Q: What is the target?

A: A thiol:disulfide interchange protein from Gammaproteobacteria. The site is a mostly helical surface, with both hydrophobic and polar side chains.

Q: Here is the target sequence: MENTTDEFISKGMRSYIEKLDTITYKAPDEKYVIGVFTDITCGFCQKLHSDLQSYLDKGITIKFIAYPRAGMNSMIARNMASVWCADDKPAALTRAMKGDGLPEKQPTKACMDSIQSQFNAGNIFKLSGTPSGLSLKGEPMVFAGLRDPDQILNSLKTANQKK

And the starting binder, our first reference: MSDERRSLRRLLRELARPFRRLLRRADVGGSREELRRAADSVVREFRSSSGSSDDDSPSLAQALRDLLDAVIDEYLEELEKRRR

Structure prediction before any mutation:
Amino acid sequence: MENTTDEFISKGMRSYIEKLDTITYKAPDEKYVIGVFTDITCGFCQKLHSDLQSYLDKGITIKFIAYPRAGMNSMIARNMASVWCADDKPAALTRAMKGDGLPEKQPTKACMDSIQSQFNAGNIFKLSGTPSGLSLKGEPMVFAGLRDPDQILNSLKTANQKK
Amino acid sequence: MSDERRSLRRLLRELARPFRRLLRRADVGGSREELRRAADSVVREFRSSSGSSDDDSPSLAQALRDLLDAVIDEYLEELEKRRR
């Protein structure tokens, strides 16, 4: 098939993301899985988080991939490392997105290395900002933004109905 | 085709253009060594063109190499399944 290269690259990208320590919000009746590059200080990311329950109710599991836009030498990167290493990572991420506080512990070097790996993924994939996403199962898709859960669901349904 | 699918195909094409040529010749065959050498070339080209700071260049180049190795592994696993 002409798309053999695209298929293997897509599978490789997904395999690579599966090795990252993402923060997962699992849908109770999971039908789709997407990865979302995010920054806790990004207003659109915070808006996506306020819509999170709608995604989950629609069967869309979300794996958040850390992408501190100010780079790895920023306070944002350190704060995200604390969130990604929290005991209850989804709860910590939700609190951070709402502005309700950050974990008290400083991040370890291992936590910072994990954020570095996730940040590198965003740069290699050349996703232009946050939030940006990609499908992690089914038909390969990239989302340049995630503003409307209904639109995202319709895109996922349409792409996966062809077969 | 949705705009999201077209955007993904464009992104994949641009990210792996040199490597894509090798993988599109899958029916010609490619040993693991040949594919790894092609990946080495992609990483070298990435390093020479990036102009990035010394602090980030080795880590990002290693991440790119890890991605390319994952792609190679997927390709070779598919060939193995077809041979049984």
């Amino acid at each position: 098939m002409e798309n053999t290269t695209d298929e293997f690259i897509s599978k490789g990208m997904r395999s690579y993301i599966e090795k990252l320590d993402t923060i997962t919000y699992k849908a109770p009746d999971e039908k789709y899985v997407i990865g979302v590059f995010t920054d806790i200080t990004c207003g659109f990311c915070q808006k996506l988080h306020s819509d999170l329950q709608s995604y989950l109710d629609k069967g869309i599991t979300i794996k958040f991939i850390a992408y501190p836009r100010a780079g790895m030498n920023s306070m944002i990167a350190r704060n995200m490392a604390s969130v990604w290493c929290a005991d209850d990572k989804p709860a910590a991420l939700t609190r951070a997105m709402k502005g309700d506080g950050l974990p008290e512990k400083q991040p370890t070097k291992a936590c910072m290395d994990s954020i570095q790996s996730q940040f590198n993924a965003g740069n290699i994939f050349k996703l232009s900002g946050t939030p940006s996403g990609l499908s992690l199962k089914g038909e390969p898709m990239v989302f340049a933004g995630l503003r409307d859960p209904d639109q995202i669901l319709n895109s996922l349904k349409t792409a996966n109905q062809k077969k | 085709m949705s705009d999201e699918r077209r955007s993904l195909r464009r992104l994949l094409r641009e990210l792996a253009r040199p490597f894509r040529r090798l993988l599109r010749r899958a029916d010609v065959g490619g040993s693991r060594e040949e594919l790894r050498r092609a990946a080495d070339s992609v990483v070298r080209e990435f390093r020479s063109s990036s102009g990035s700071s010394d602090d980030d260049s080795p880590s990002l180049a290693q991440a790119l190499r890890d991605l390319l190795d994952a792609v190679i592994d997927e390709y070779l696993e598919e060939l193995e399944k077809r041979r049984r």

How do they meet?

A: Mainly through the binder's first and third helices, which lie against target residues from Thr5 to Tyr16 and Asn120 to Phe125. All structures and outcomes here are computed by a model rather than measured, and real binding may differ.

Q: If L12F+S59A+V71E went into the binder, would the complex be more or less stable?

A: Less stable, by prediction, with no reliable placement. In the reference, binder Leu12 and Val71 both touch target Ile9, and binder Ser59 hydrogen-bonds to target Asn120. Crowding, a buried charge or the missing hydroxyl could each be responsible.

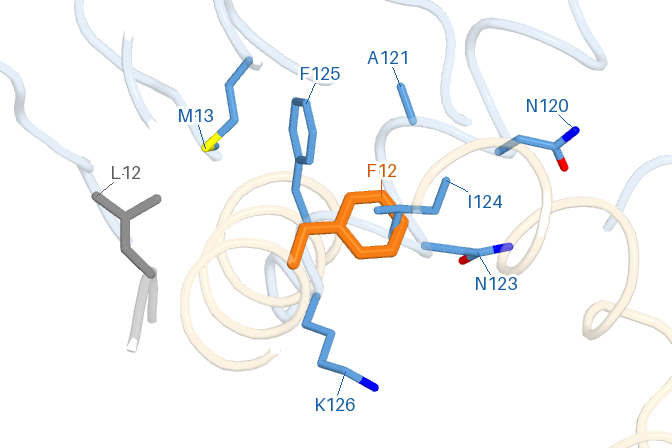
L12F overlaid on the reference pose near target Met13, Ile124 and Phe125, with the old side chain gray, the new orange and target residues blue. The close-ups each come from a single predicted structure, whose polar contacts are dashed; some don't hold up in repeat predictions, and the text doesn't count them.

Q: Would S59R+L60N be expected to raise or lower binding?

A: Raise it, most likely. Binder Arg59 gives up serine's bond to target Asn120 and rests against Gln116. Where binder Leu60 lay against target Asn120 and Ile124, Asn60 hydrogen-bonds to Asn120 and Asn123. An amide plausibly suits these amide neighbours, though neither mutation is tested alone. This becomes the reference.

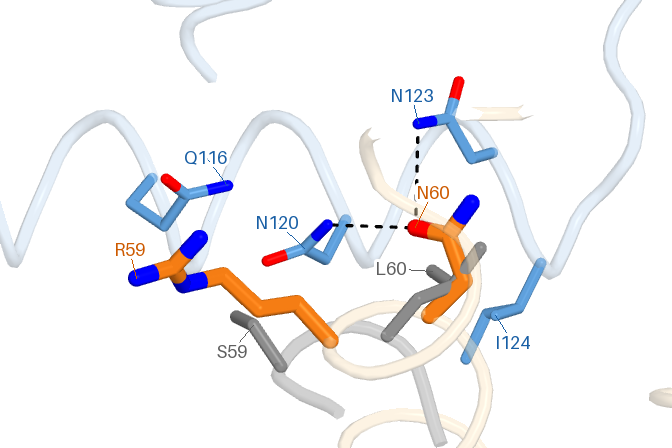
S59R+L60N with target Gln116, Asn120, Asn123 and Ile124.

Q: Does R20H+A70S strengthen binding?

A: Yes, it is predicted to. In the first helix, His20 trades arginine's salt bridge with target Asp6 for a hydrogen bond, keeps Thr5 and adds Ile9. In the third, Ser70 stays against target Gly12 and also reaches Tyr16. A closer fit may explain the gain, and both are carried forward.

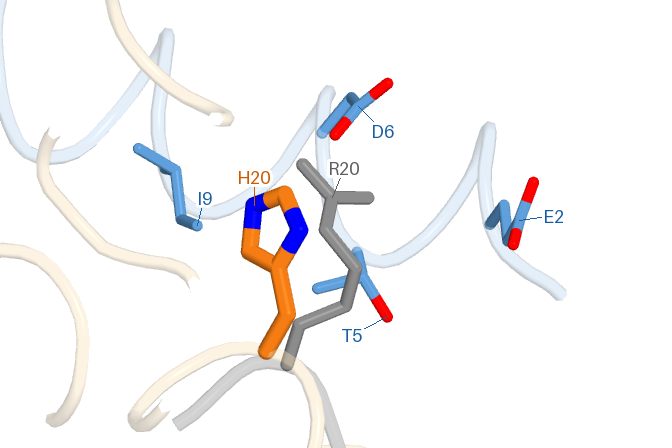
R20H with target Thr5, Asp6 and Ile9.

Q: Does R13Y+S57V damage binding?

A: It doesn't; predicted binding holds steady. Binder Tyr13 loses arginine's salt bridge with target Asp6, and binder position 57 has no lasting contact either way. The bridge seems dispensable here. The reference stays.

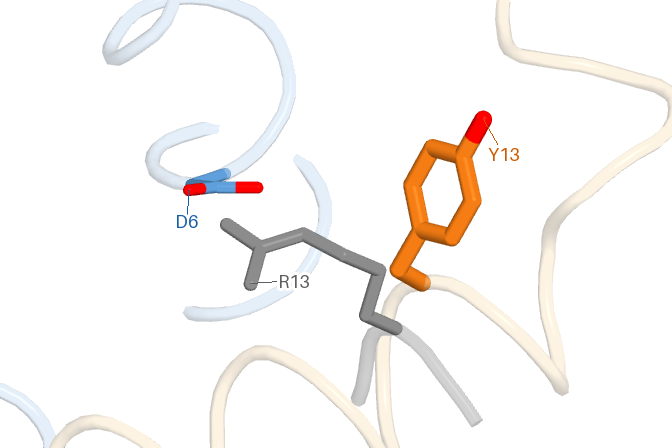
R13Y with target Asp6.

Q: Suppose E4L+N60H were introduced. What would happen to binding?

A: It would probably weaken sharply, and the model cannot place the binder reliably. In the reference, binder Glu4 touches target Ala144 from a loop, while binder Asn60 bonds to target Asn120 and Asn123. A ring may fail to reproduce those bonds, but E4L could also contribute.

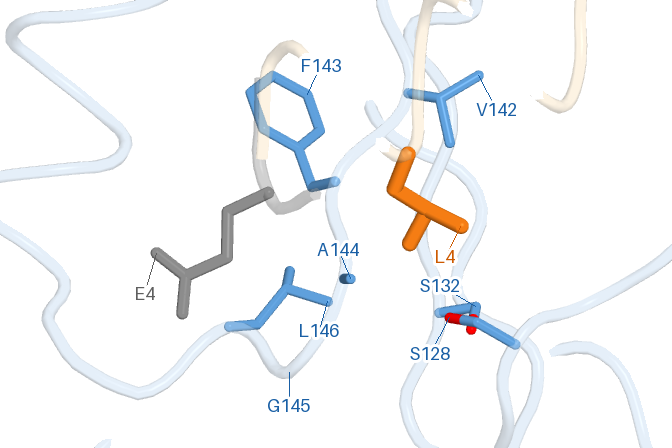
E4L overlaid on the reference pose near target Val142, Phe143 and Ala144.

Q: Is L11Y+E74I expected to increase affinity?

A: No change is expected. Binder Tyr11 keeps leucine's contact with target Phe125 and adds a hydrogen bond to the Ile124 backbone. Binder Ile74 touches target Lys11, as glutamate did. The extra bond brings no net gain, so neither mutation is kept.

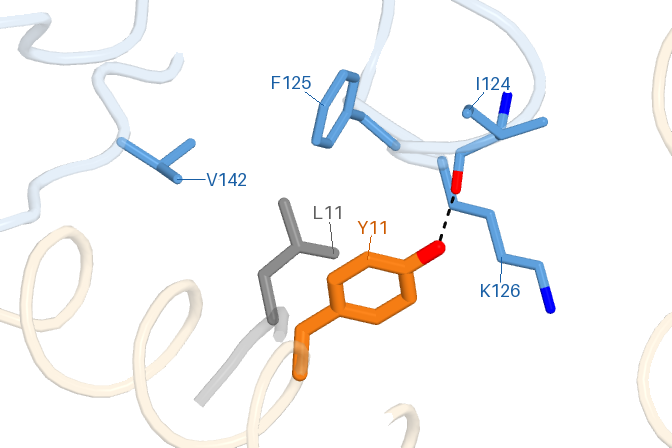
L11Y with target Ile124 and Phe125.

Q: With L67H+V71F, would the complex be more or less stable?

A: Much less stable in the prediction, with no dependable binding position. In the reference, binder Leu67 nestles among target Met13, Tyr16, Ile124 and Phe125, and binder Val71 meets target Phe8, Ile9 and Gly12. This snug, greasy centre probably resists polar histidine, bulky phenylalanine or both.

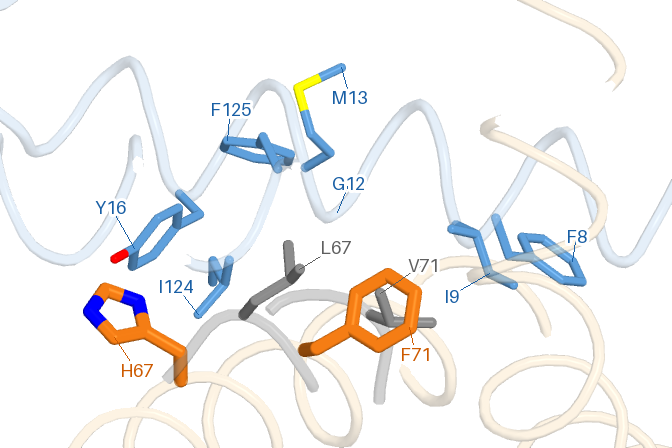
L67H+V71F overlaid on the reference pose near target Phe8, Ile9, Met13 and Tyr16.

Q: Should R5P+E74K raise or lower binding?

A: Neither; it would likely stay unchanged. In the binder's opening loop, Pro5 loses arginine's hydrogen bond to target Ser155 but touches it, Met141 and Phe143. Binder Lys74 still lies against target Lys11 despite the charge reversal, suggesting charge matters little there. The reference stands.

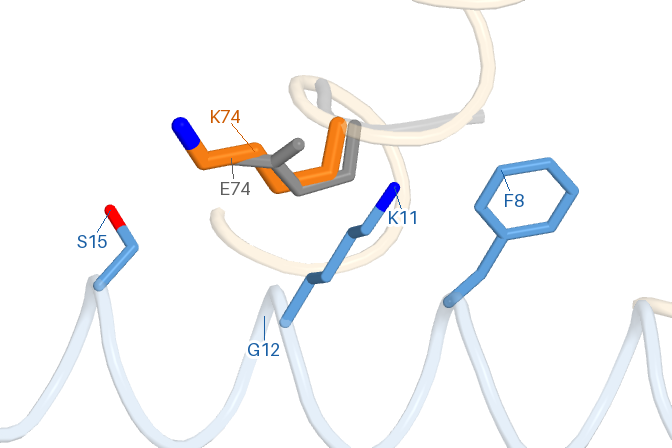
E74K with target Phe8, Lys11 and Ser15.

Q: Does R5G+Y75M+E78Y strengthen binding?

A: Yes, greatly, according to the model. Binder Gly5 lets go of target Ser155, while Met75 and Tyr78, late in the third helix, inherit their predecessors' contacts with target Phe8. The binder shifts: its Leu8 reaches target Phe125, and its Arg9 meets target Ile9 and hydrogen-bonds to Ser10. A freer loop or better cover for the Phe8 ring could explain the gain. All three enter the reference.

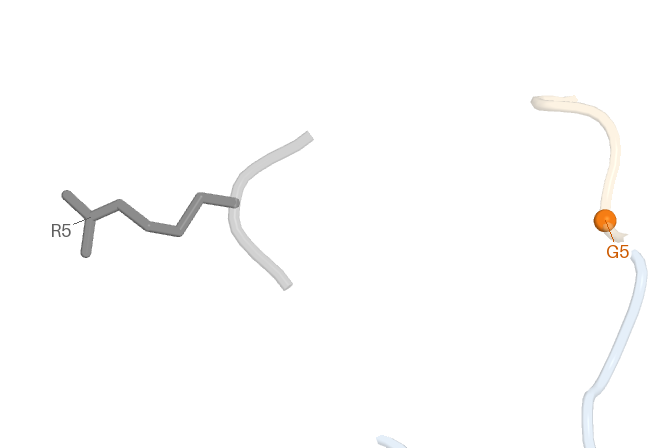
R5G, with the old binder overlaid on the new pose and no target residue close enough to show.

Q: Does E4P+S50N harm binding?

A: It doesn't; modelled binding is stable. Neither binder position had a lasting contact. Now Pro4 touches target Val142, Phe143 and Ala144, and Asn50, in the second helix, hydrogen-bonds to target Lys126. These peripheral additions apparently count for little, and the reference stays.

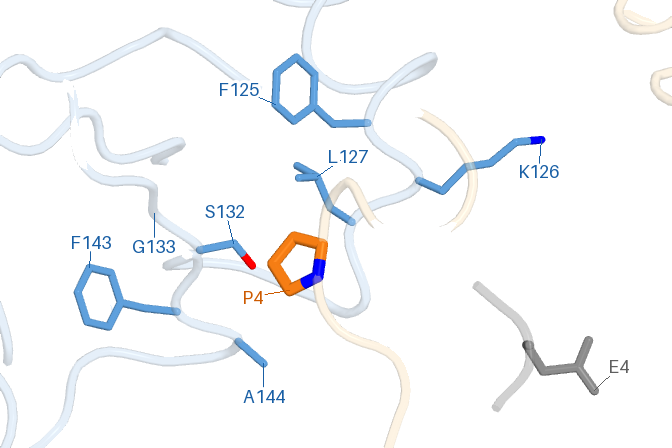
E4P near target Phe143 and Ala144, with the old binder overlaid on the new pose.

Q: What would happen to binding with A26L+D66E?

A: It would probably weaken a great deal. Binder loop position 26 stays clear of the target, and binder Glu66 touches target Tyr16 as aspartate did. Yet the binder moves, and its Arg9 and Arg13 leave target Ile9. The mutated residues' contacts don't explain why. Neither is kept.

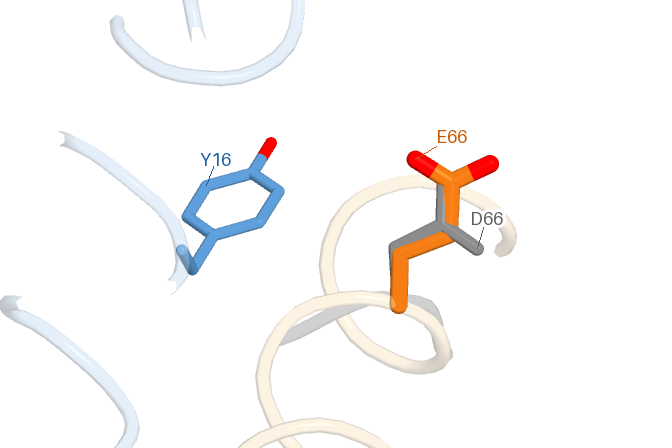
D66E with target Tyr16.

Q: Is E4P+L15F+F46Y expected to increase affinity?

A: No; a large decrease is expected. Binder Pro4 and Phe15, at positions previously without steady contact, only graze the target, and binder Tyr46 brushes target Ile124 as phenylalanine did. The binder slips, losing the Leu8 contact with target Phe125. Since E4P was tolerated earlier, the larger residues at 15 and 46 may disturb the binder's own packing. The reference stays.

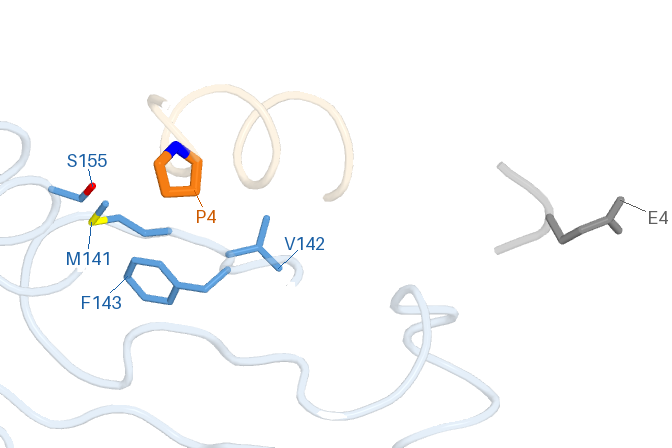
E4P near target Val142, Phe143 and Ser155, with the old binder overlaid on the new pose.

Q: Would R13H+F19S make the complex more or less stable?

A: Far less stable, the model predicts. Binder His13 loses arginine's salt bridge to target Asp6 and its contact with Ile9. Binder Phe19 lay against target Phe8, whereas Ser19 merely brushes Thr5. Losing Arg13 was tolerated in an earlier reference, so the missing ring is the likelier cause. Both are dropped.

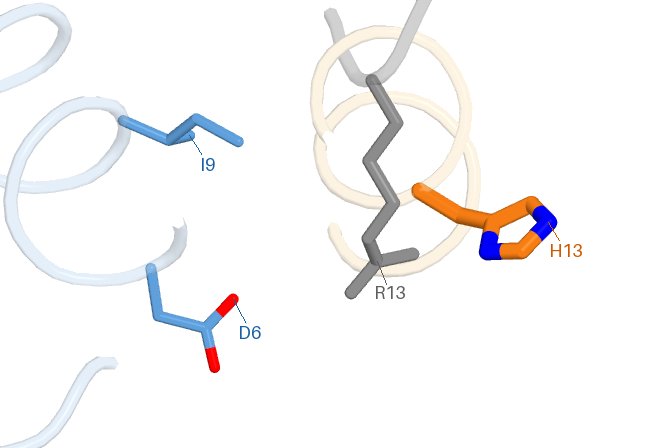
R13H with target Asp6 and Ile9.

Q: Would N60Y+A63N+V71M be expected to raise or lower binding?

A: Lower it steeply, most likely. Binder Tyr60 touches target Asn120 and Ile124 but lacks asparagine's hydrogen bonds. Binder Asn63 bonds to target Tyr16, Ser117 and Asn120 but loses alanine's contact with Ile124. Binder Met71 keeps target Ile9 and leaves Gly12. The pose shifts, perhaps because three larger side chains crowd the helix face. The reference holds.

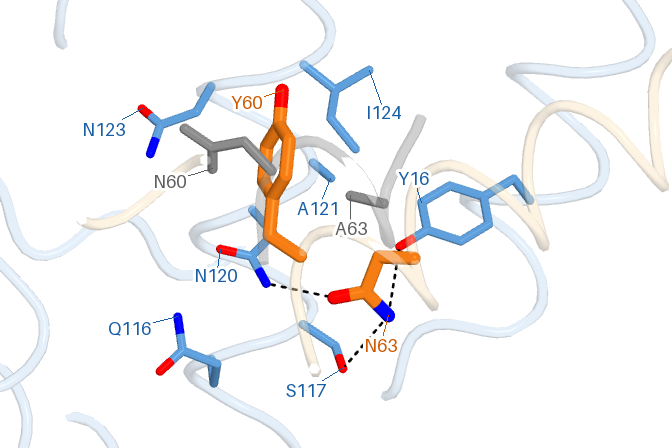
N60Y+A63N with target Tyr16, Ser117, Asn120, Asn123 and Ile124.

Q: Does F19L+E74D strengthen binding?

A: No, predicted binding gets much weaker. Binder Leu19 touches target Thr5 instead of Phe8. Binder Asp74 keeps target Lys11, adding a salt bridge to it and a contact with Phe8. Position 74 has accepted other substitutions, so suspicion again falls on losing Phe19. Neither is kept.

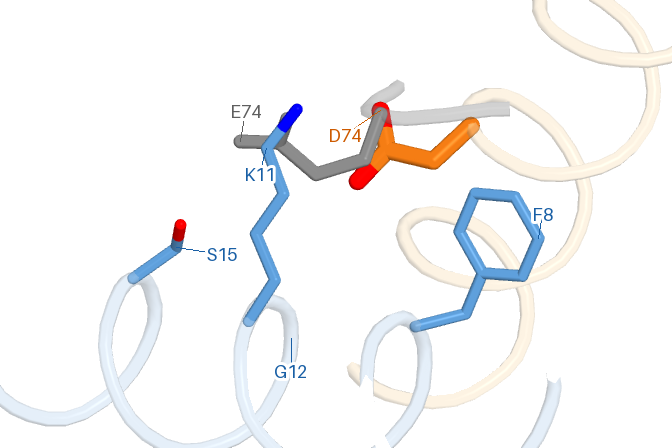
E74D with target Phe8 and Lys11.

Q: Does F19K+E74P damage binding?

A: It does; modelled binding suffers badly. Binder Lys19 leaves target Phe8 and only skims Asp6, binder Pro74 swaps target Lys11 for Phe8, and the pose shifts. Besides the lost ring, proline may distort the third helix. The reference stays.

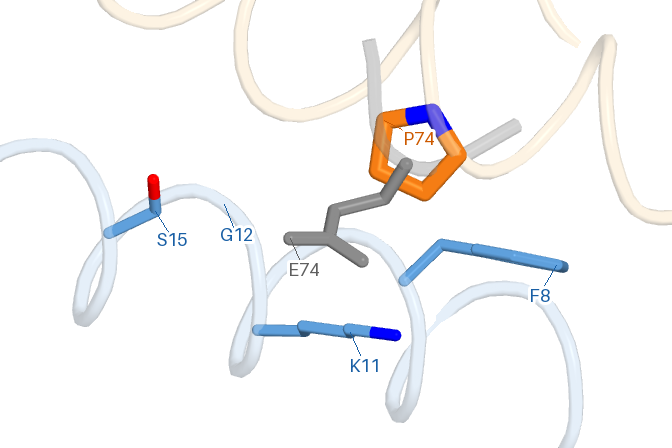
E74P with target Phe8, Lys11 and Gly12.

Q: Which design comes out best?

A: The one carrying R5G+R20H+S59R+L60N+A70S+Y75M+E78Y, predicted to bind far better than the start, with a confidently modelled interface.

Its sequence is: MSDEGRSLRRLLRELARPFHRLLRRADVGGSREELRRAADSVVREFRSSSGSSDDDSPRNAQALRDLLDSVIDEMLEYLEKRRR

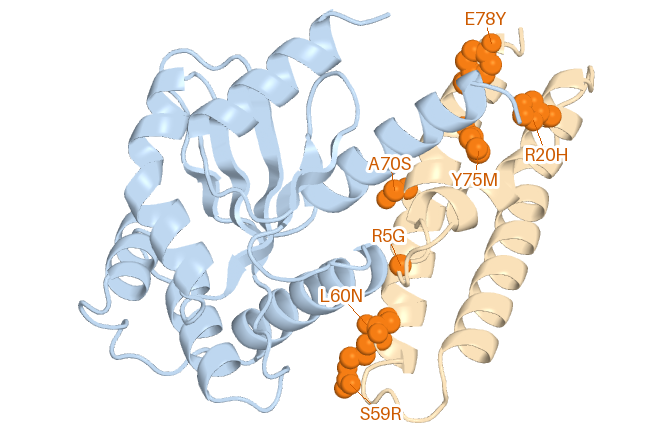
The final complex, with the target pale blue, the binder pale orange and side chains that differ from the start as orange spheres.

Q: What does this target want from a binder?

A: The predictions favor a closely fitted hydrophobic centre. Binder Leu12, Ala63, Leu67 and Val71 cover target Ile9, Gly12, Met13, Tyr16 and Ile124, with binder Leu8 on target Phe125. Target Phe8 is best served by an aromatic ring at binder position 19, alongside Met75 and Tyr78.

Around that centre, they favor polar partners: binder Asn60 for target Asn120 and Asn123, binder Arg9 for target Ser10, binder His20 for target Thr5, and a small binder Ser70 against target Gly12, bonding to Lys19. Binder positions 4, 11 and 74 look more forgiving, and extra contacts there bring no evident gain.

Every variant that replaces Phe19, puts a ring at 60, or adds bulk or charge at 71 is predicted to bind worse. Those changes look best avoided, though each comes with other mutations, so its individual effect remains an inference.